The target was the bacterial dephospho-CoA kinase CoaE, and the starting design was a helical minibinder of 66 residues. All structures and binding outcomes here were computed, and none was tested by experiment.

Target sequence: MFTYQKKPQSFLNVNHRRSRTQPLARSWANSGIKTMKKIIIGFVGEMASGKGTACDYLIEKHKAGYHRFSTIMRDVLDRIHVEQSRVNMQILSRDLRQLFGEDLFAKVITEDVKADNNEIVCVDGIRRVADIEYLKTLPNFHLVHIYADEKTRFKRITERSENSDDKNKTFEQFLKDQQGETELTIPQVVAEATIKVENNGSKDELTKRIEELLNKLRA

Starting binder sequence: MTKREIYRKALEKLDKVPPEFRLLVAAFIMIMVRDPADDEAIRRRLAMGPAGRESLRRYLEEKLRE

A model of the two together, with the target as the first chain:
Amino acid sequence: MFTYQKKPQSFLNVNHRRSRTQPLARSWANSGIKTMKKIIIGFVGEMASGKGTACDYLIEKHKAGYHRFSTIMRDVLDRIHVEQSRVNMQILSRDLRQLFGEDLFAKVITEDVKADNNEIVCVDGIRRVADIEYLKTLPNFHLVHIYADEKTRFKRITERSENSDDKNKTFEQFLKDQQGETELTIPQVVAEATIKVENNGSKDELTKRIEELLNKLRA
Amino acid sequence: MTKREIYRKALEKLDKVPPEFRLLVAAFIMIMVRDPADDEAIRRRLAMGPAGRESLRRYLEEKLRE
Repeated sequence: MFTYQKKPQSFLNVNHRRSRTQPLARSWANSGIKTMKKIIIGFVGEMASGKGTACDYLIEKHKAGYHRFSTIMRDVLDRIHVEQSRVNMQILSRDLRQLFGEDLFAKVITEDVKADNNEIVCVDGIRRVADIEYLKTLPNFHLVHIYADEKTRFKRITERSENSDDKNKTFEQFLKDQQGETELTIPQVVAEATIKVENNGSKDELTKRIEELLNKLRA
Repeated sequence: MTKREIYRKALEKLDKVPPEFRLLVAAFIMIMVRDPADDEAIRRRLAMGPAGRESLRRYLEEKLRE
């Protein structure tokens, strides 16, 4: 059982049994779901691979819980009334890890996921192998690589910009952005993923593949 | 980590860092304890500037005595 939402349901039965936590043992009219397995999906992927689209779909269609590493820093800055600039978030993240341990945020996100009682829980912003150190010990955690080839990802970025006057200059910036410090560790995390979802096509194709994945994970 | 262990670790680090780094200790408390009552107490003490470090230390000591 969980502490903040409370509550309920339980291993209750023959094979339906419970969970006792509580109570119970309840009927199918409201308990056929009490043994429902929580599915935890961590997304990793290169810039503009479609991770956000996958998360948005799961949130909208399946009411997924959503947890992101950068939100931890944004929440702190908001709560202490300090500007949420990229520089402030980077300094906070680095200095906290240096002072309290490189695994600090992996511990925080894992506790947030454990406390989330939604059937499907998404974790976004995974960039380092350390980010999944504790998550991968949780039952039913799956690391999913959302993949799109470089040409497709560049096209997506330029279509969003609308004001690119120099395609070569914009492509150079795209390549430079991928070599940023926060992106250099993504291949190492991708090597840990056992599930790959291709996203070189339409949004509808992506959501179809996500539904197929969910059907397999629910089995 | 229990709340007591978190407060103890925060207090230990607060004594080791220069006063200007008390923000990092506050951030640690906020993300690990997750108690809204701490947020207001911490904000008031951060607003005191460097002098607030001693006030924050006393706050943590009181939490450990509870």

The binder's second helix laid Leu23, Leu24, Ala27, Phe28, Met30, Ile31 and Met32 across a largely hydrophobic helical surface of the target. On one flank, binder Lys13 and Val17 met target Leu99. On the other, the third helix approached target Arg79 and Ile80, while binder loop residue Arg34 paired with target Asp112. Each variant was made from, and compared with, the incumbent, the best design up to that point.

## Variant 1

The binder received Val17Ala + Ile31Val + Arg43Asp + Leu46Phe. On the target, Val17 had touched Leu99, Ile31 had met Ile72, Leu104 and Val108, and Leu46 had rested on Ile80. Arg43 had hydrogen-bonded to the target's Arg79 backbone and contacted His81.

Under these changes, predicted affinity fell sharply, and no reliable pose emerged. Trimming two hydrophobic side chains may have loosened the fit, but no single change could be blamed.

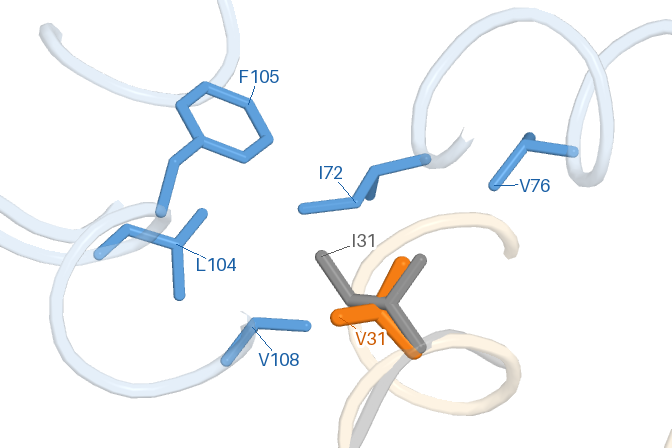
Ile31Val is overlaid on the earlier pose near target Ile72, Leu104 and Val108, with the old side chain gray, the new one orange and target residues blue. Each close-up shows one of several predicted models, with close polar atoms joined by dashes; the description keeps to bonds found in a majority of the models.

## Variant 2

Next came Lys13Leu + Leu24Ala + Phe28Val + Arg34Ser. On the target, Lys13 had hydrogen-bonded to the Leu99 backbone, Leu24 had covered Asp95, Leu96 and Leu99, and Phe28 had lain against Phe100 and Leu104. Arg34 had engaged the target's Asp112 and Val108 backbone.

Swapping these in gave a much weaker predicted binder that could not be placed with confidence. Hydrophobic bulk and polar anchors were probably lost together.

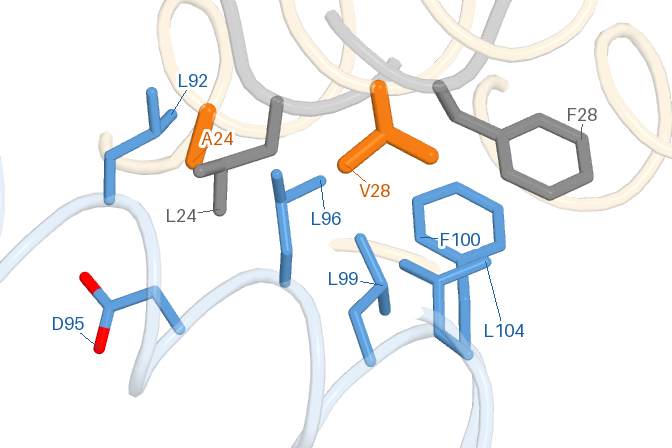
Leu24Ala and Phe28Val are overlaid on the earlier pose near target Leu96, Leu99, Phe100 and Leu104.

## Variant 3

Arg43Trp replaced the third-helix arginine that had contacted the target's His81 and Arg79 backbone.

This change greatly strengthened predicted binding, and the variant became the incumbent. Trp43 lay against target Arg79 and Ile80, where its broad ring probably buried more surface. Binder Met32 gained target Val108, and Arg34 added a salt bridge to target Asp75. Binder Met30 lost touch with target Ile80, and the hydrogen bonds made by Met30 and Arg34 disappeared.

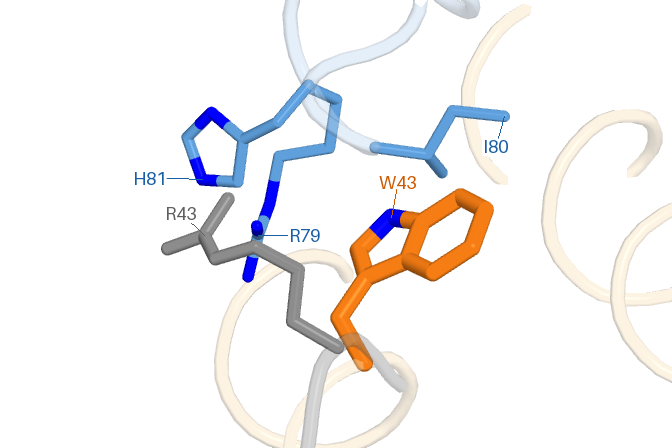
Arg43Trp is shown with target Arg79, Ile80 and His81.

## Variant 4

Leu24Ile + Val25Ala + Met30Lys + Met32Glu all fell in the second helix. On the target, Leu24 had covered Asp95, Leu96 and Leu99, Val25 had grazed Phe100, Met30 had met Asp75, Val76 and Arg79, and Met32 had touched Leu104 and Val108.

The modelled interaction suffered badly, leaving no dependable pose. Putting charges on a hydrophobic contact face was a plausible cause.

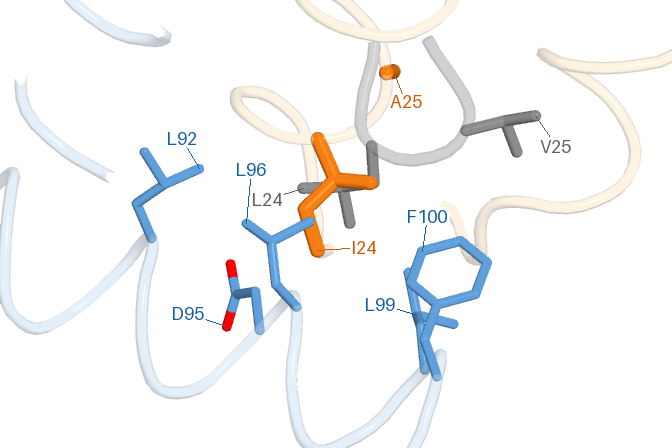
Leu24Ile and Val25Ala are shown near target Leu96, Leu99 and Phe100.

## Variant 5

Val33Thr altered a second-helix residue that had made no consistent contact with the target.

Under this change, predicted affinity barely moved, and the incumbent stayed. Thr33 likewise found no lasting partner, so a similarly sized polar group apparently cost little. A salt bridge appeared between binder Asp39 and target Arg79 without evident benefit.

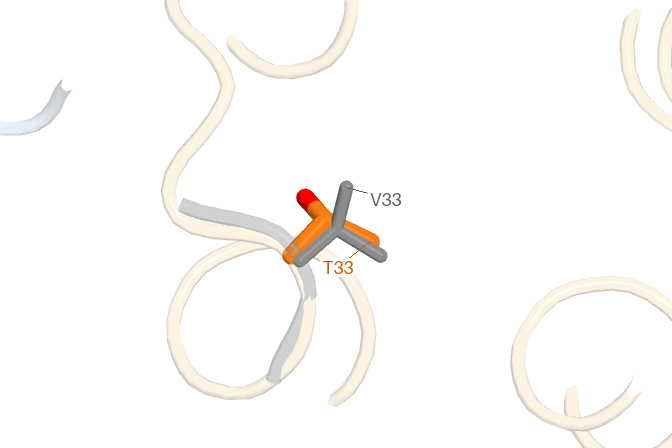
Val33Thr is shown with the old binder overlaid on the new pose and no target residue near enough to draw.

## Variant 6

The changes were Val17Ile + Ala27Asp + Asp39Leu + Trp43Tyr. On the target, Val17 had touched Leu99, Ala27 had nestled against Val76 and Leu96, Asp39 had brushed Arg79, and Trp43 had covered Arg79 and Ile80.

With these swapped in, the binder was predicted to be far weaker, and its placement became uncertain. Burying aspartate in the alanine's tight nonpolar site looked costly, although the other changes may have contributed.

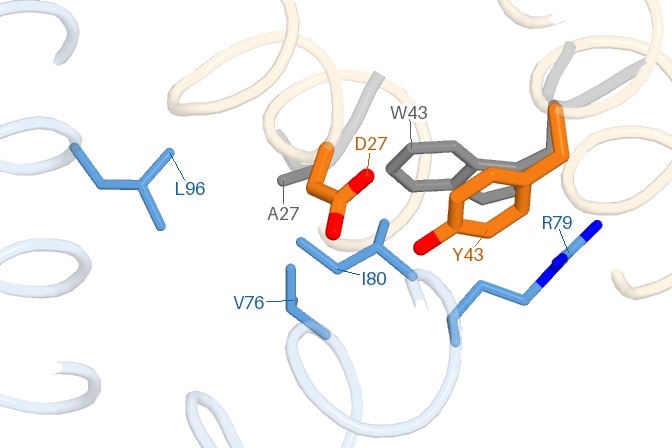
Ala27Asp and Trp43Tyr are overlaid on the earlier pose near target Val76, Arg79, Ile80 and Leu96.

## Variant 7

This variant carried Leu24Lys + Arg34Lys + Glu40Asp. Leu24 had sat on target Asp95, Leu96 and Leu99, Arg34 had bridged target Asp75 and Asp112, and Glu40 had only just reached target Arg79.

The combination severely weakened predicted binding, with no trustworthy pose. Two changes preserved charge, making the new lysine beside the target's leucines the likeliest, though unproven, cause.

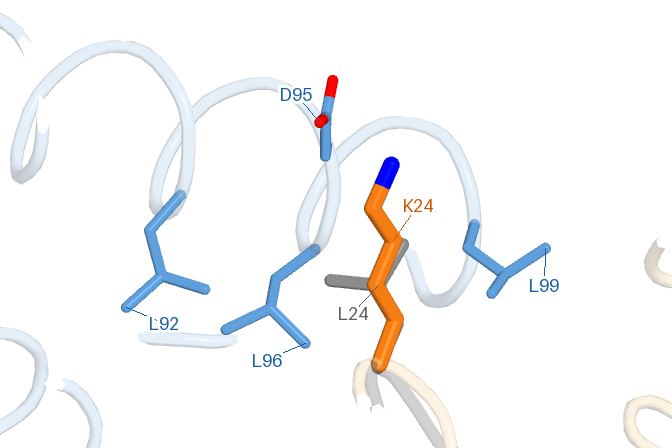
Leu24Lys is overlaid on the earlier pose near target Leu92, Asp95, Leu96 and Leu99.

## Variant 8

Arg34Glu reversed the charge of the binder residue that had paired with target Asp75 and Asp112.

The predicted interaction suffered, and the change was dropped. The salt bridges were gone, and Glu34 sat close to the similarly charged target Asp112. This isolated change suggested that the acidic patch preferred a positive partner.

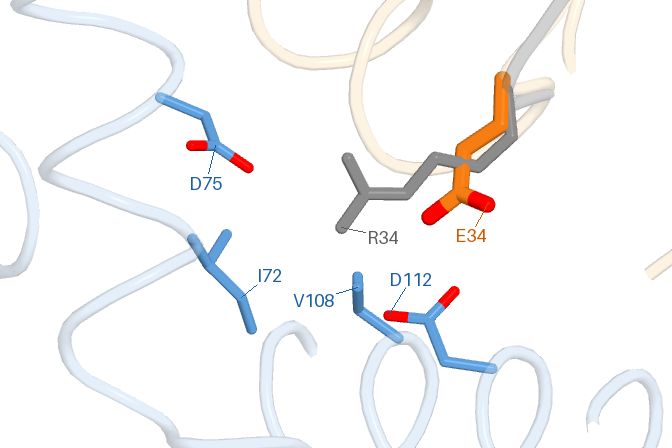
Arg34Glu is shown with target Ile72, Asp75, Val108 and Asp112.

## Variant 9

Leu24Tyr + Phe28Asp + Ile31Met ran along the second helix. On the target, Leu24 had contacted Asp95, Leu96 and Leu99, Phe28 had met Phe100 and Leu104, and Ile31 had fitted among Ile72, Leu104, Phe105 and Val108.

Under this set, computed affinity dropped steeply and no convincing complex formed. A carboxylate was probably a poor replacement for a ring in such nonpolar surroundings.

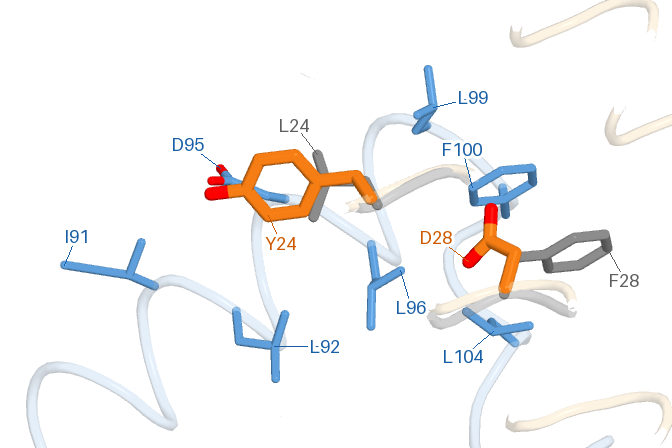
Leu24Tyr and Phe28Asp are overlaid on the earlier pose near target Leu96, Leu99, Phe100 and Leu104.

## Variant 10

Lys9Ala + Lys13Leu + Phe28Ala changed three binder residues that had all touched target Phe100. Lys13 had also bonded to the target's Leu99 backbone, and Phe28 had reached target Leu104.

These swaps left a far weaker predicted binder without a settled pose. Together they probably stripped away much of the cover around target Phe100.

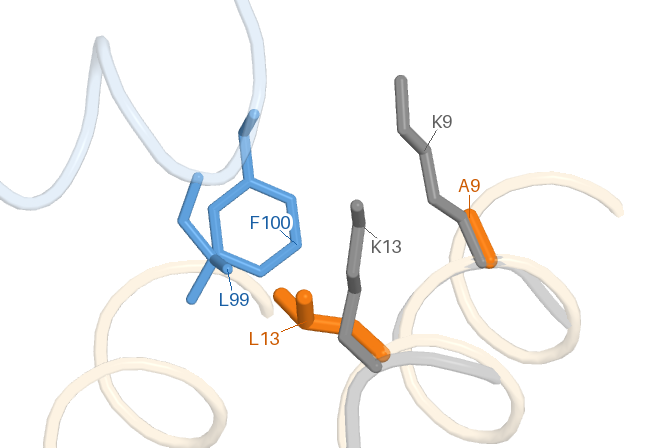
Lys13Leu and Lys9Ala are overlaid on the earlier pose near target Leu99 and Phe100.

## Variant 11

Phe28Ile alone replaced the ring that had rested on target Phe100 and Leu104.

It sharply weakened predicted binding, and the pose was no longer reliable. Because isoleucine is also nonpolar, hydrophobicity alone seemed insufficient. The site probably needed the reach and flat face of an aromatic ring.

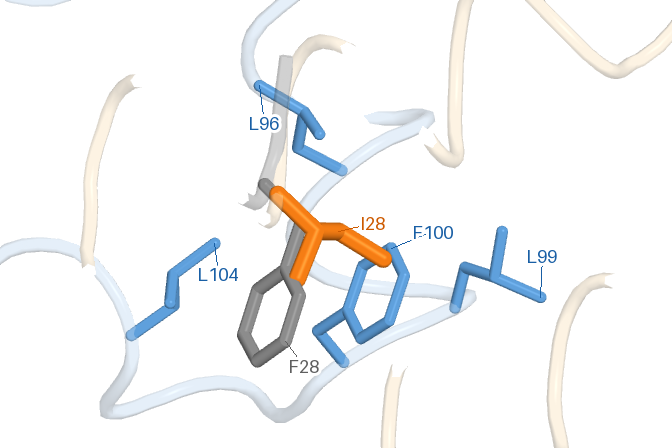
Phe28Ile is overlaid on the earlier pose near target Leu96, Leu99, Phe100 and Leu104.

## Variant 12

The binder took Val17Thr + Leu24Gln + Phe28Leu + Pro36Ser. Val17 and Leu24 had shared target Leu99, with Leu24 also on target Asp95 and Leu96. Phe28 had met target Phe100 and Leu104, while Pro36 had no regular partner.

The modelled interaction suffered greatly, and no arrangement was credible. Losing the ring while making its neighbours more polar probably undermined the hydrophobic patch.

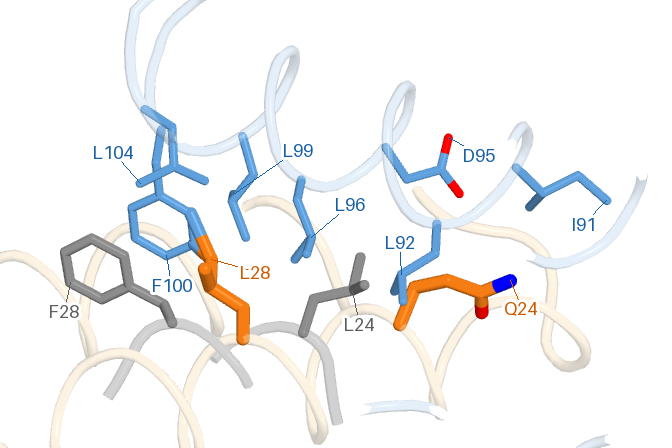
Leu24Gln and Phe28Leu are shown near target Leu96, Leu99, Phe100 and Leu104.

## Variant 13

Lys9Ile + Lys13Arg + Ile31Val + Arg34Glu followed. On the target, both lysines had touched Phe100, and Lys13 had bonded to the Leu99 backbone. Ile31 had occupied the target's Ile72, Leu104, Phe105 and Val108 cluster, and Arg34 had paired with its Asp75 and Asp112.

Under these changes, predicted affinity plunged and the binder could not be reliably positioned. Arg34Glu alone had done less harm, so the other changes probably added to the loss.

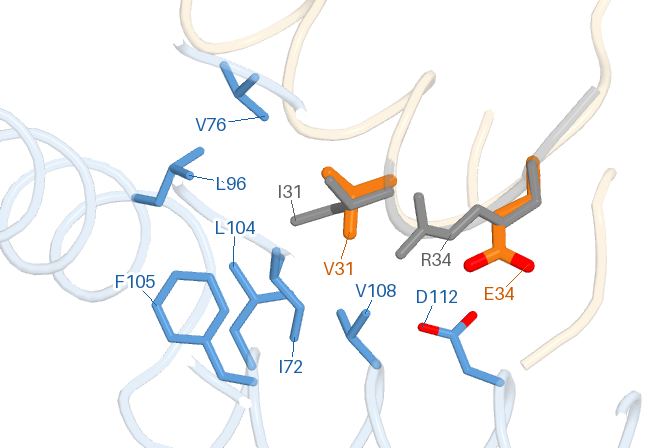
Ile31Val and Arg34Glu are overlaid on the earlier pose near target Ile72, Leu104, Val108 and Asp112.

## Variant 14

This variant combined Lys9Met + Lys13Tyr + Phe28Gln + Met32Val. The lysines and Phe28 had surrounded target Phe100, Lys13 had bonded to the target's Leu99 backbone, and Met32 had touched target Leu104 and Val108.

The swaps produced a much weaker predicted binder with no clear pose. That fitted a need for a ring at binder position 28, though the changes could not be separated.

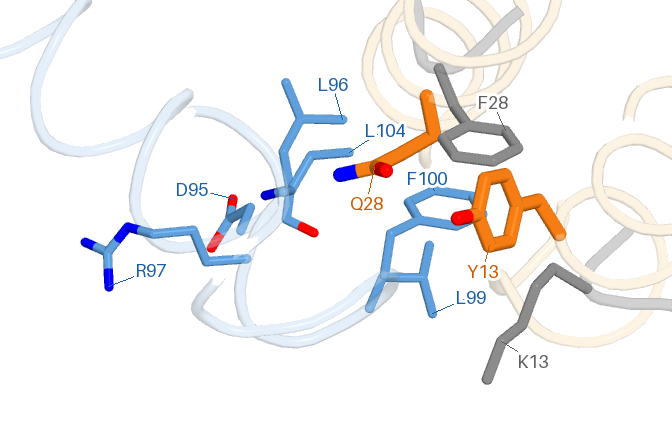
Phe28Gln and Lys13Tyr are overlaid on the earlier pose near target Leu99, Phe100 and Leu104.

## Variant 15

Leu23Ile + Val33Thr + Arg44Glu altered three binder residues that lacked persistent target contacts in the incumbent.

The set strengthened predicted binding and became the new incumbent. Ile23 reached target Tyr4 and Ile80, while Thr33 and Glu44 made no sustained contact. Binder Asp39 paired with target Arg79, as it had with Val33Thr alone, to no advantage then. The isoleucine's added packing was therefore a plausible explanation, but an indirect effect of Glu44 remained possible.

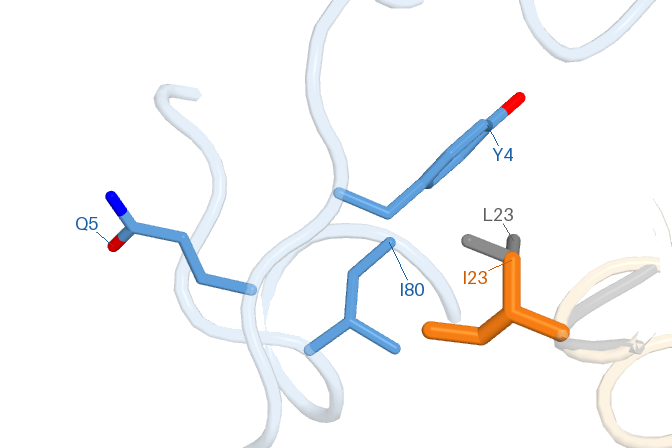
Leu23Ile is shown near target Tyr4, Gln5 and Ile80, with the old binder overlaid on the new pose.

## Variant 16

The changes were Arg22Ala + Phe28Tyr + Met30Phe + Ser55Ala. Phe28 had lain on target Phe100 and Leu104, and Met30 on target Asp75, Val76 and Arg79. Arg22 and Ser55 had not regularly touched the target.

The predicted interaction benefited, and this variant took over as incumbent. Tyr28 kept the old ring's partners, Phe30 retained the methionine's and added target Pro23, and neither alanine made lasting contact. The pose shifted, bringing binder Lys3 and Ile6 onto target Trp28, but also binder Lys9 near the positive target Lys107. Broader packing may have explained the gain, though no change was isolated.

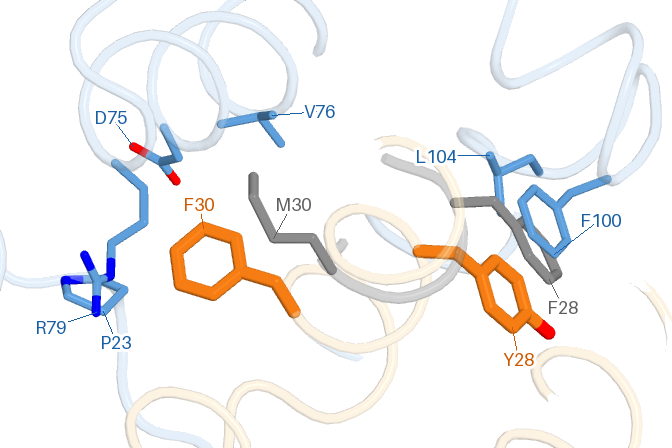
Met30Phe and Phe28Tyr are shown with target Pro23, Asp75, Val76, Arg79, Phe100 and Leu104.

## Variant 17

Met32Glu replaced a residue that had packed against target Leu104, Lys107 and Val108 and hydrogen-bonded through the backbone with target Arg26.

Under this change, predicted affinity fell a long way, and the incumbent was kept. Glu32 retained target Arg26 and Val108 but lost Leu104 and Lys107. Binder Thr33 also lost its contacts with target Trp28, although Ile31 gained target Leu104. The site appeared to favor a nonpolar chain over an acid, despite the nearby target lysine.

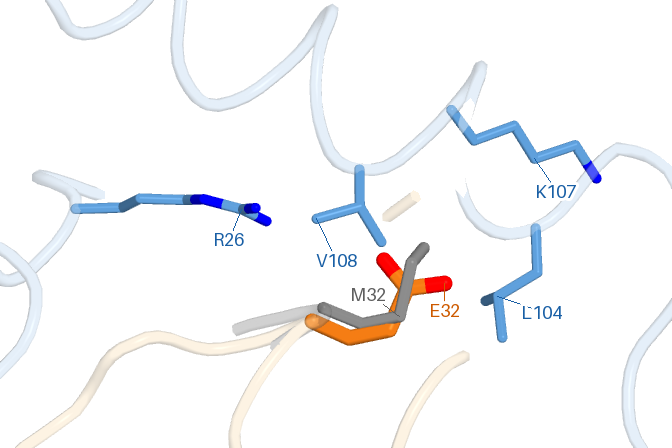
Met32Glu is shown with target Arg26, Leu104, Lys107 and Val108.

## The resulting design

Variant 16 was the best overall, carrying Arg22Ala + Leu23Ile + Phe28Tyr + Met30Phe + Val33Thr + Arg43Trp + Arg44Glu + Ser55Ala. It was predicted to bind far better than the start, with a confidently modelled interface.

Final binder sequence: MTKREIYRKALEKLDKVPPEFAILVAAYIFIMTRDPADDEAIWERLAMGPAGREALRRYLEEKLRE

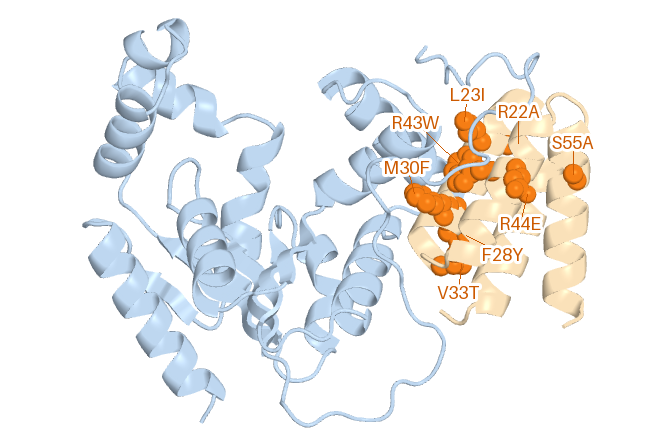
The final complex shows the target in pale blue and the binder in pale orange, with side chains that differ from the start as orange spheres.

## What the predictions favored

The predictions favored a hydrophobic second helix with an aromatic ring, Phe or Tyr, at binder position 28 against target Phe100 and Leu104, and methionine at 32 against target Leu104 and Val108. At the edges, they favored tryptophan at binder position 43 over target Arg79 and Ile80, and arginine at 34 facing target Asp75 and Asp112. Single changes supported each of these positions.

Evidence from combined changes was less certain. It favored Ile23 and Phe30 for extending the binder's packing, and retaining Leu24, Ile31, the small Ala27 and the hydrogen-bonding Lys13. Binder residues 31 to 34 also made backbone hydrogen bonds with the target loop carrying Arg26 and Trp28.

The predictions disfavored losing the binder's ring at 28, placing an acid at 32 or 34 and, more tentatively, shrinking or charging the rest of its hydrophobic face.